# Side-chain replacements in a minibinder against OMP745

The target was OMP745 from Helicobacter.

Target sequence: MSIYVKNRIRGKISLHERGQGKYRVHFEAHQVVVQAKCSTREVEHYQIDDDITIALKVIEVLIPNFTQRLKLDPMAFNGVILSMKTDRKEPNMQRVEIGLNDCSVDFVLDQGSIDLYRFDDGKELVLFCKPEHVAIY

Starting binder: HLSSKELGEIYAGYYELASESAESAAKDGYAPEVIVAFVVYLIEFGNAREDEDEIRRVAIVFLRGLAKDHADNPELSAAFAKKADEIEAEQ

Co-folded model of the target and the binder:
């Protein structure tokens, strides 16, 4: 399930890769690895171990049935639902907070999606972010 | 760049994971369309280093294999096959 988010994470550049017609930057943030698509100009400005900030725009969330082996993959975020609260503006929406090691991401999600994916407090999730949904600042 | 052999080994691991996870989710009562959506996400995750055309080709092979391997669950098998046909028709 794809979820729109406005989360920023600090980390370090750990690897530069050149994909087909695009550049990808791997960086380690809080024991996770995220790929980002970068322009040629952006890649030239970054060095291994540079401190950077990334913005996650869209995350992909997996239900627990799909997490058993993915927990060991360095490209996966292992998270837990810390809280779910009814959104004050929209009573059919829930504000969900997911803990990731030493940081968290939060988003607002409709009750239908919550029910369909069976989200609840303390549920373990695996997340990942596609490179096109990551921005570097 | 990973070699074709290295990618094949990663792909095979994600196929087995997708197959086992789909069976588990079906036993837990998740709808076939939800299970298929997560399988597609898993394929995209396992192939995030490849271009979109290669991801699409891999997804078609994956989903048709899963349809065959889950024939004892006709609704799930049909959902896998339907998704593969939808992806192929988009090319």
């Amino acid at each position: 399930m794809s979820i729109y988010v406005k989360n920023r994470i600090r980390g370090k550049i750990s690897l530069h890769e050149r994909g087909q017609g695009k550049y990808r930057v791997h960086f380690e943030a809080h024991q996770v690895v995220v790929q980002a698509k970068c322009s040629t100009r952006e890649v030239e400005h970054y060095q291994i171990d540079d401190d950077i900030t990334i913005a996650l725009k869209v995350i992909e969330v997996l239900i627990p049935n799909f997490t058993q082996r993915l927990k060991l993959d360095p490209m996966a975020f292992n998270g837990v639902i810390l809280s779910m609260k009814t959104d004050r503006k929209e009573p059919n929406m829930q504000r969900v907070e997911i803990g990731l090691n030493d940081c968290s991401v939060d988003f607002v999600l409709d009750q239908g999606s919550i029910d369909l994916y069976r989200f609840d407090d303390g549920k373990e999730l695996v997340l990942f972010c596609k490179p096109e949904h990551v921005a570097i600042y | 760049h990973l070699s074709s052999k290295e990618l094949g080994e990663i792909y095979a691991g994600y196929y087995e994971l997708a197959s086992e996870s789909a069976e588990s989710a079906a036993k837990d009562g998740y709808a076939p369309e939800v299970i298929v959506a997560f399988v597609v996400y898993l394929i995209e995750f396992g192939n995030a280093r490849e271009d979109e055309d290669e991801i699409r080709r891999v997804a078609i092979v994956f989903l048709r294999g899963l349809a065959k391997d889950h024939a004892d669950n006709p609704e799930l098998s049909a959902a896998f096959a339907k998704k593969a046909d939808e992806i192929e028709a988009e090319q």

All structures and rankings here were computed, and none reflects a measurement of binding.

## Design 1

Replacing the binder's S21N and D28E in helix 1, along with R49E in a loop, gave a design that ranked lower than the starting binder, which remained the template. Neither could be placed reliably on the target, so no contact explained the loss.

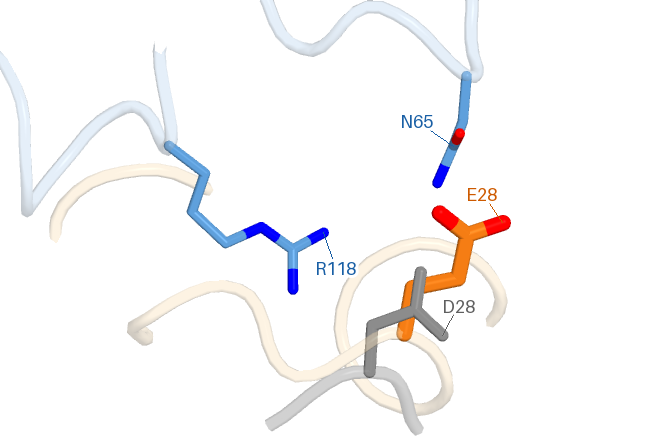
D28E is shown with target N65 and R118, with the old side chain in gray, the new one in orange and target residues in blue. Only one of the repeated predictions is pictured each time, with dashes for its possible hydrogen bonds; the text goes by what most predictions agree on, which may be fewer bonds.

## Design 2

A25T in helix 1, with G29D and Y30Q in the following loop, was predicted to impair binding. The loop gained a charge and lost an aromatic ring, but its position on the target was uncertain.

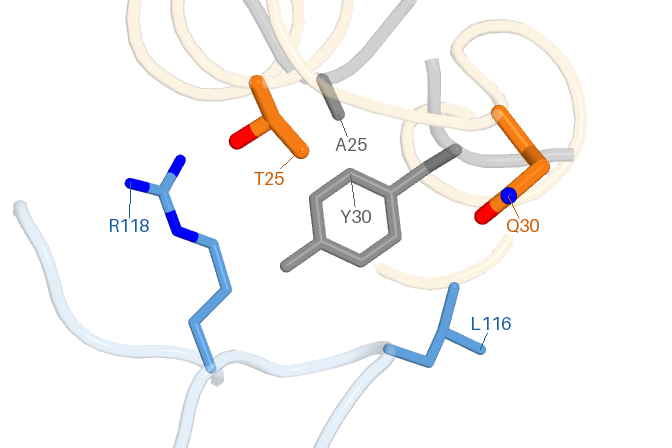
Y30Q and A25T appear with target L116 and R118, the old binder overlaid on the new pose.

## Design 3

Y14E in helix 1 ranked worse than the template. It exchanged an aromatic side chain for an acidic one, with no dependable model of the complex to show why that mattered.

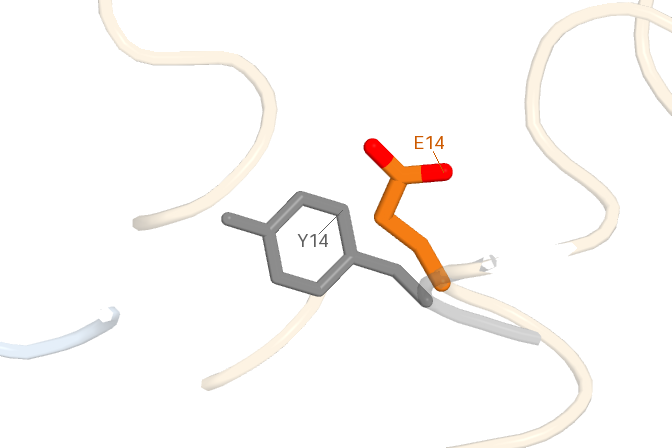
Y14E is shown with the old binder overlaid on the new pose and no target residue near enough to draw.

## Design 4

The loop replacement G29L was inferior by the score. Glycine allows backbone angles that other residues resist, so leucine may have strained the turn, an inference from chemistry alone.

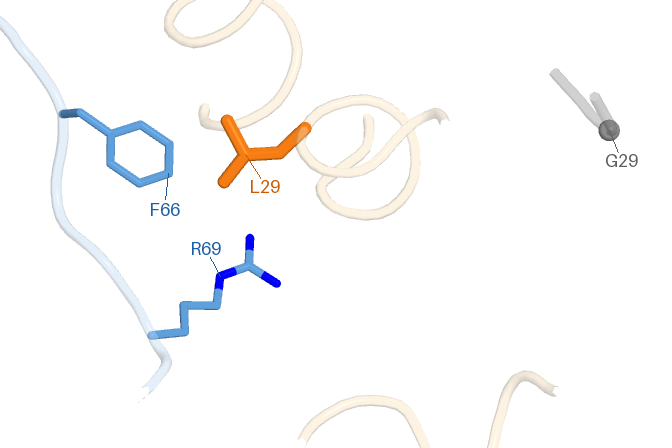
G29L appears with target F66 and R69, the old binder overlaid on the new pose.

## Design 5

Pairing S21L in helix 1 with Y30E in the loop lowered the rank. Both positions lost a hydroxyl group, but their separate effects and their contacts were unresolved.

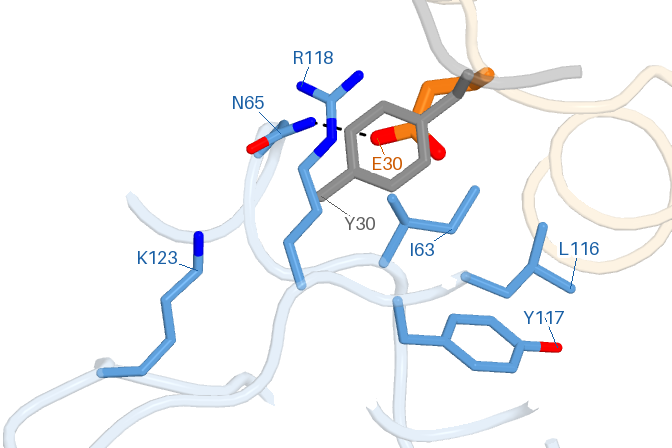
Y30E is shown with target I63, N65, L116, Y117, R118 and K123.

## Design 6

G29W in the loop and F45Y in helix 2 were together predicted to impair binding. Losing the flexible glycine may again have hurt, although the added hydroxyl at position 45 could also have contributed.

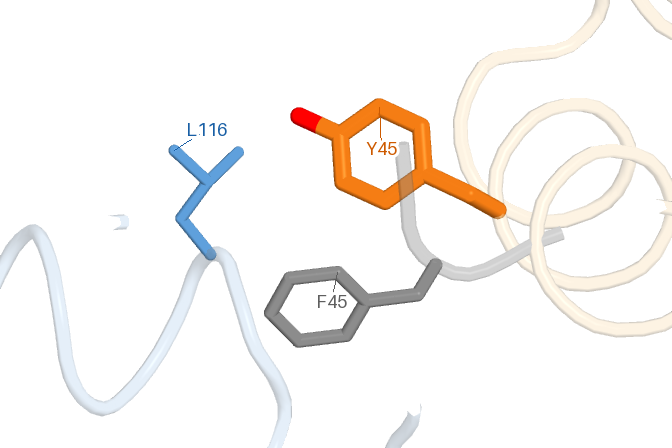
F45Y appears with target L116, the old binder overlaid on the new pose.

## Design 7

With E16D in helix 1 and L42I in helix 2, the design ranked lower. Both new residues generally favor helices less than those they replaced, a possible cost that no trustworthy pose could confirm.

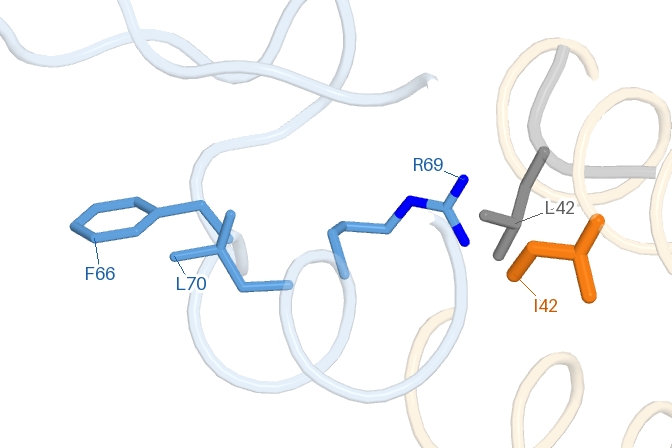
L42I is shown with target F66, R69 and L70.

## Design 8

L17Y and A25L in helix 1, combined with Y30E in the loop, ranked worse. The helix gained bulk and the loop gained charge, but the decline could not be traced to any one replacement.

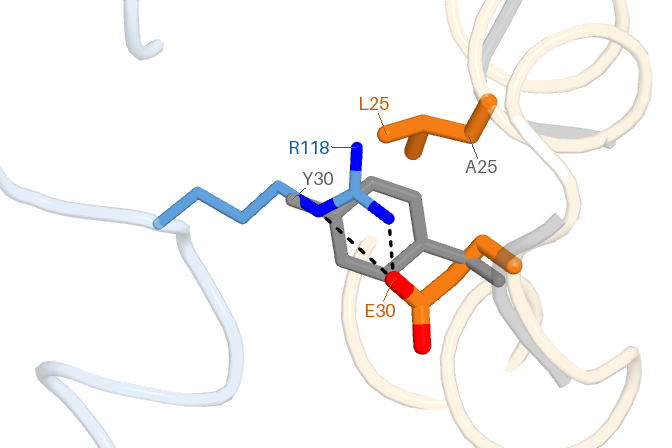
Y30E and A25L appear with target R118, the old binder overlaid on the new pose.

## Design 9

D28I, at the end of helix 1, was inferior by the score. The position may have suited a small polar group better than a branched hydrocarbon, though its partners were undefined.

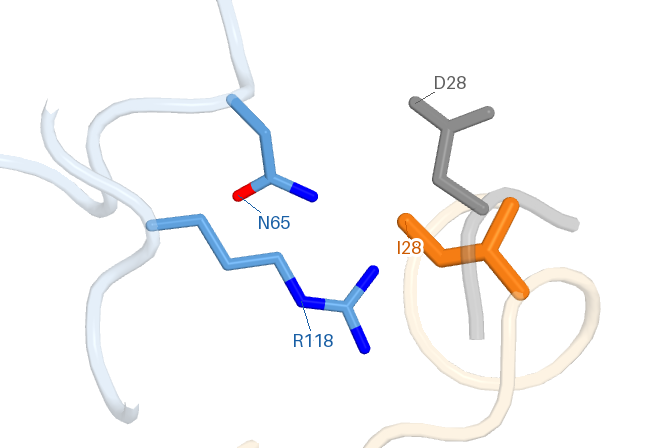
D28I is shown with target N65 and R118.

## Design 10

In helix 2, V34S was predicted to impair binding. Serine offers less nonpolar surface than valine, so poorer packing was plausible, but the docking was too uncertain to tell.

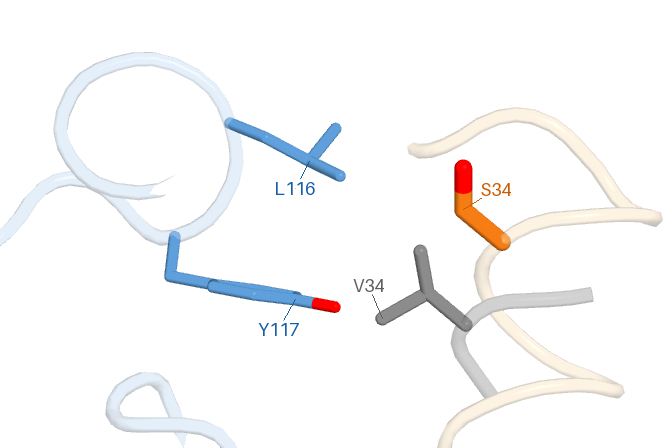
V34S is shown with target L116 and Y117.

## Design 11

S24Q in helix 1 ranked lower. The side chain stayed polar while growing longer, suggesting that hydrogen-bonding ability alone was not enough here.

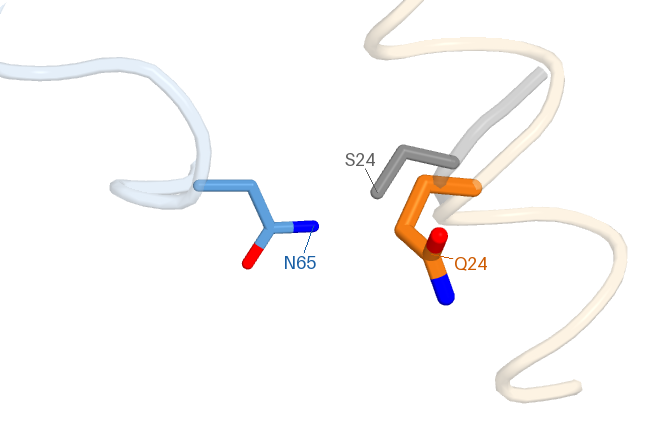
S24Q is shown with target N65.

## Design 12

D28N in helix 1 and Y30D in the loop together ranked worse. They moved a negative charge two positions along and removed a ring, with no reliable contacts to explain the result.

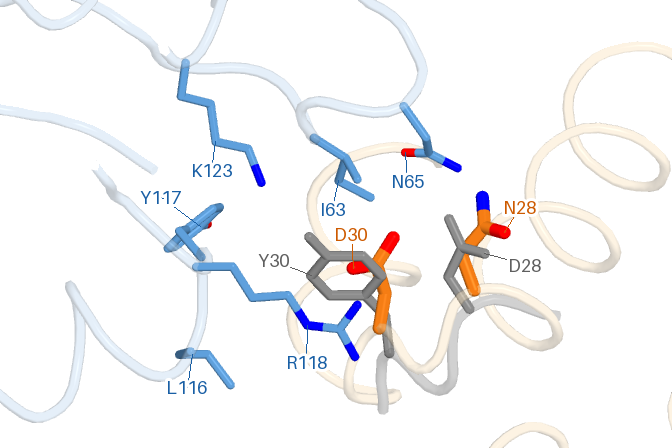
Y30D and D28N appear with target I63, N65, L116, Y117, R118 and K123.

## Design 13

The helix 2 pair I35L and L42Q was inferior by the score, leaving the starting binder as the template. One replacement reshaped a nonpolar side chain and the other introduced an amide, while the pose stayed unsettled.

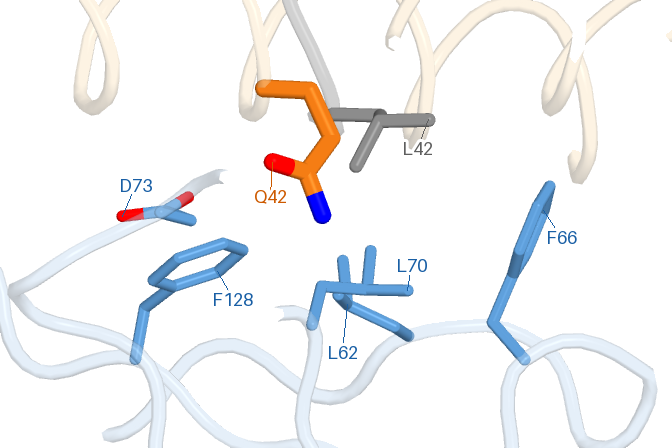
L42Q is shown with target L62, F66, L70, D73 and F128.

## Design 14

F38Q in helix 2 was predicted to improve binding, and this design became the template. With phenylalanine, the binder had lacked a well-defined placement. Glutamine formed hydrogen bonds to the backbone of target V61 and I63 and lay against target L62, I63 and F66.

An amide can both donate and accept hydrogen bonds, which lets it pair with exposed backbone at the end of a strand as a phenyl ring cannot. That pairing probably fixed the binder in place. Even a hydrophobic patch can call for a polar side chain when its backbone needs partners.

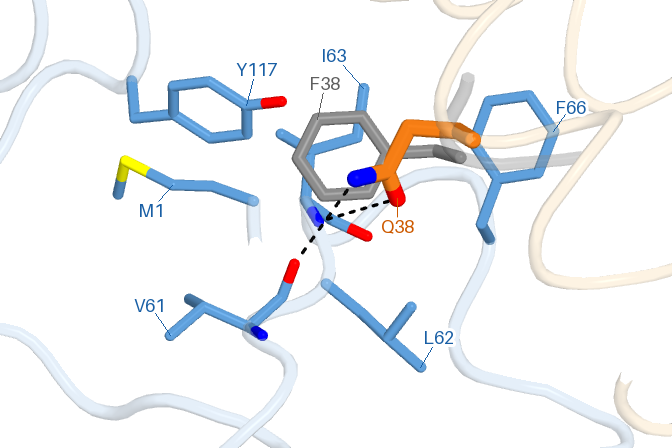
F38Q is shown with target M1, V61, L62, I63, F66 and Y117.

## Design 15

Adding A37D in helix 2 and R49W in the following loop produced a design that ranked higher, and both were carried forward. Position 37 only grazed target Y117, before and after. Binder R49 had formed a salt bridge with target E17, whereas W49 just brushed target R24.

These contacts did not account for the gain, and neither replacement was tested alone. Losing a modelled salt bridge was nevertheless compatible with a better rank.

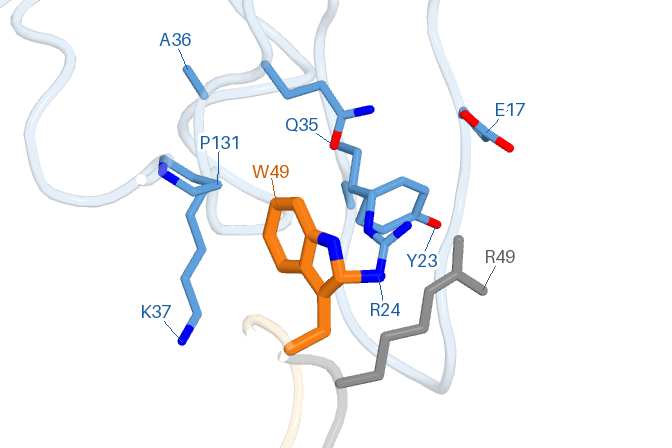
R49W is shown with target E17, Y23, R24, Q35, A36, K37 and P131.

## Design 16

Y14E in helix 1, with Y41V and G46L in helix 2, ranked far better and supplied the new template. Binder Y41 had hydrogen-bonded to target S2, E60 and the M1 backbone, while resting against M1, E60 and F128. The smaller V41 sat against target L62 and F128, a nonpolar pair suited to valine. Position 14 gave up a glancing contact with target R69, and L46 gained a marginal one with target L70 where glycine had no lasting partner.

Elsewhere, binder A25 now met target F66, and binder Y30 leaned on target Y117 and hydrogen-bonded to K123. Binder V34 lost contact with target I63. Removing the bulky Y41 may have let the helices settle more favorably, but no replacement could be credited individually. Y14E had ranked worse alone on the starting binder, so either its cost was outweighed or its effect depended on context.

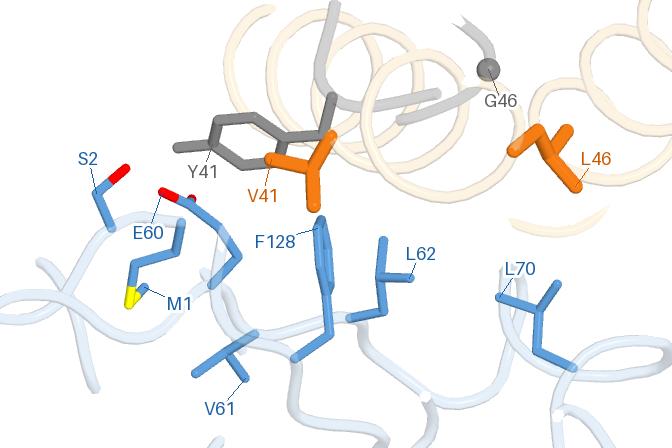
Y41V and G46L appear with target M1, S2, E60, V61, L62, L70 and F128.

## Design 17

A25Q in helix 1 was predicted to impair binding and was not kept. Alanine had fitted against target N65 and F66, while glutamine only skimmed I63 and N65. Binder S21 also lost its hydrogen bond to the target N65 backbone, and binder V39 parted from target F66.

A new contact between binder F45 and target L62 did not make up the difference. The longer side chain probably pushed this closely fitting region apart.

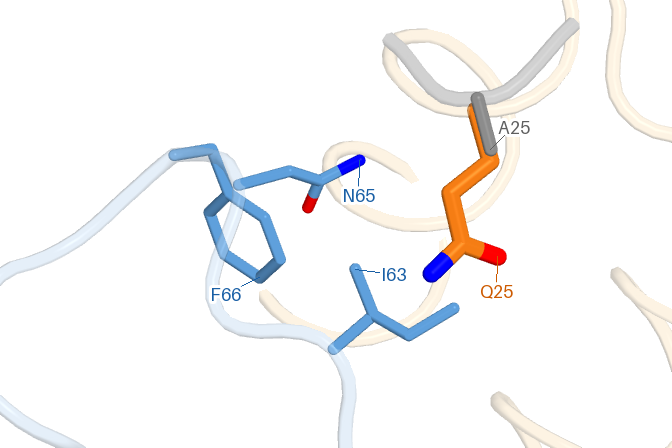
A25Q is shown with target I63, N65 and F66.

## Design 18

D37I and Q38F in helix 2, with W49N in the loop, ranked far lower, so the template was unchanged. The binder adopted a different pose. Its D37 had rested on target Y117 and hydrogen-bonded to both that residue and the M1 backbone, whereas I37 lay against target D73, M75 and F128. Binder F38 kept only the contact with target L62, losing the backbone bonds to V61 and I63. Position 49 traded packing against target Q35 for a faint contact with Q68.

Given design 14, losing the Q38 anchor was a likely contributor, although the other replacements may have shared the cost.

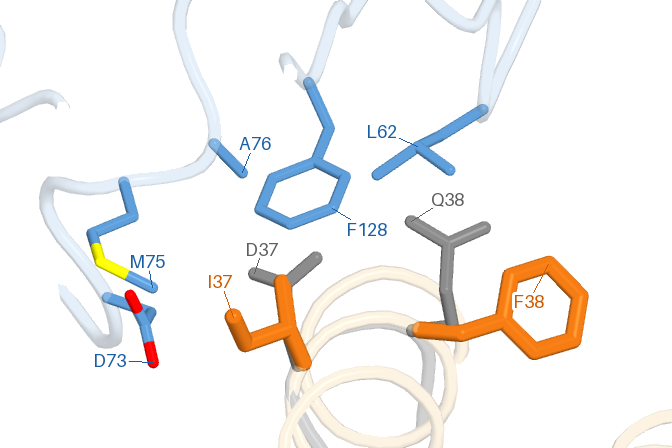
Q38F and D37I appear with target L62, D73, M75, A76 and F128, the old binder overlaid on the new pose.

## The resulting binder

Design 16 was the best overall, ranking far higher than the start with a confidently predicted interface. It carried Y14E, A37D, F38Q, Y41V, G46L and R49W.

Final sequence: HLSSKELGEIYAGEYELASESAESAAKDGYAPEVIVDQVVVLIEFLNAWEDEDEIRRVAIVFLRGLAKDHADNPELSAAFAKKADEIEAEQ

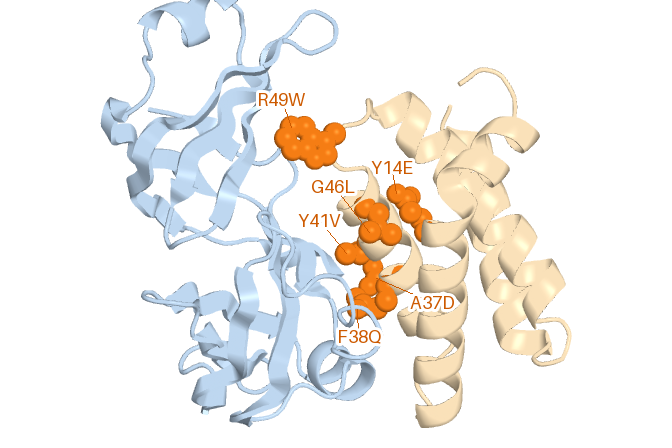
The final complex is shown with the target in pale blue, the binder in pale orange and side chains that differ from the start as orange spheres.

## What the predictions favored

The predictions favored polar anchors beside nonpolar packing on binder helix 2. Q38 paired with the backbone of target V61 and I63, and D37 with target Y117 and the M1 backbone. Binder V39, V41, L42 and F45 covered the surface around target L62, F66, L70, M75 and F128, while V34 met target L116 and Y117. Binder E44 formed a salt bridge with target K130, though it lay near the like-charged E60.

Helix 1 and its loop were best served by small residues, S21, S24 and A25, facing target N65 and F66. Binder D28 hydrogen-bonded to target N65, the D28 and G29 backbones to target R118, and the aromatic Y30 lay against target I63, Y117 and R118.

Single replacements argued against phenylalanine at binder position 38, glutamine at 24 or 25, isoleucine at 28, leucine at 29 and serine at 34. Removing the Y30 ring was also disfavored, though it was only tested alongside other replacements.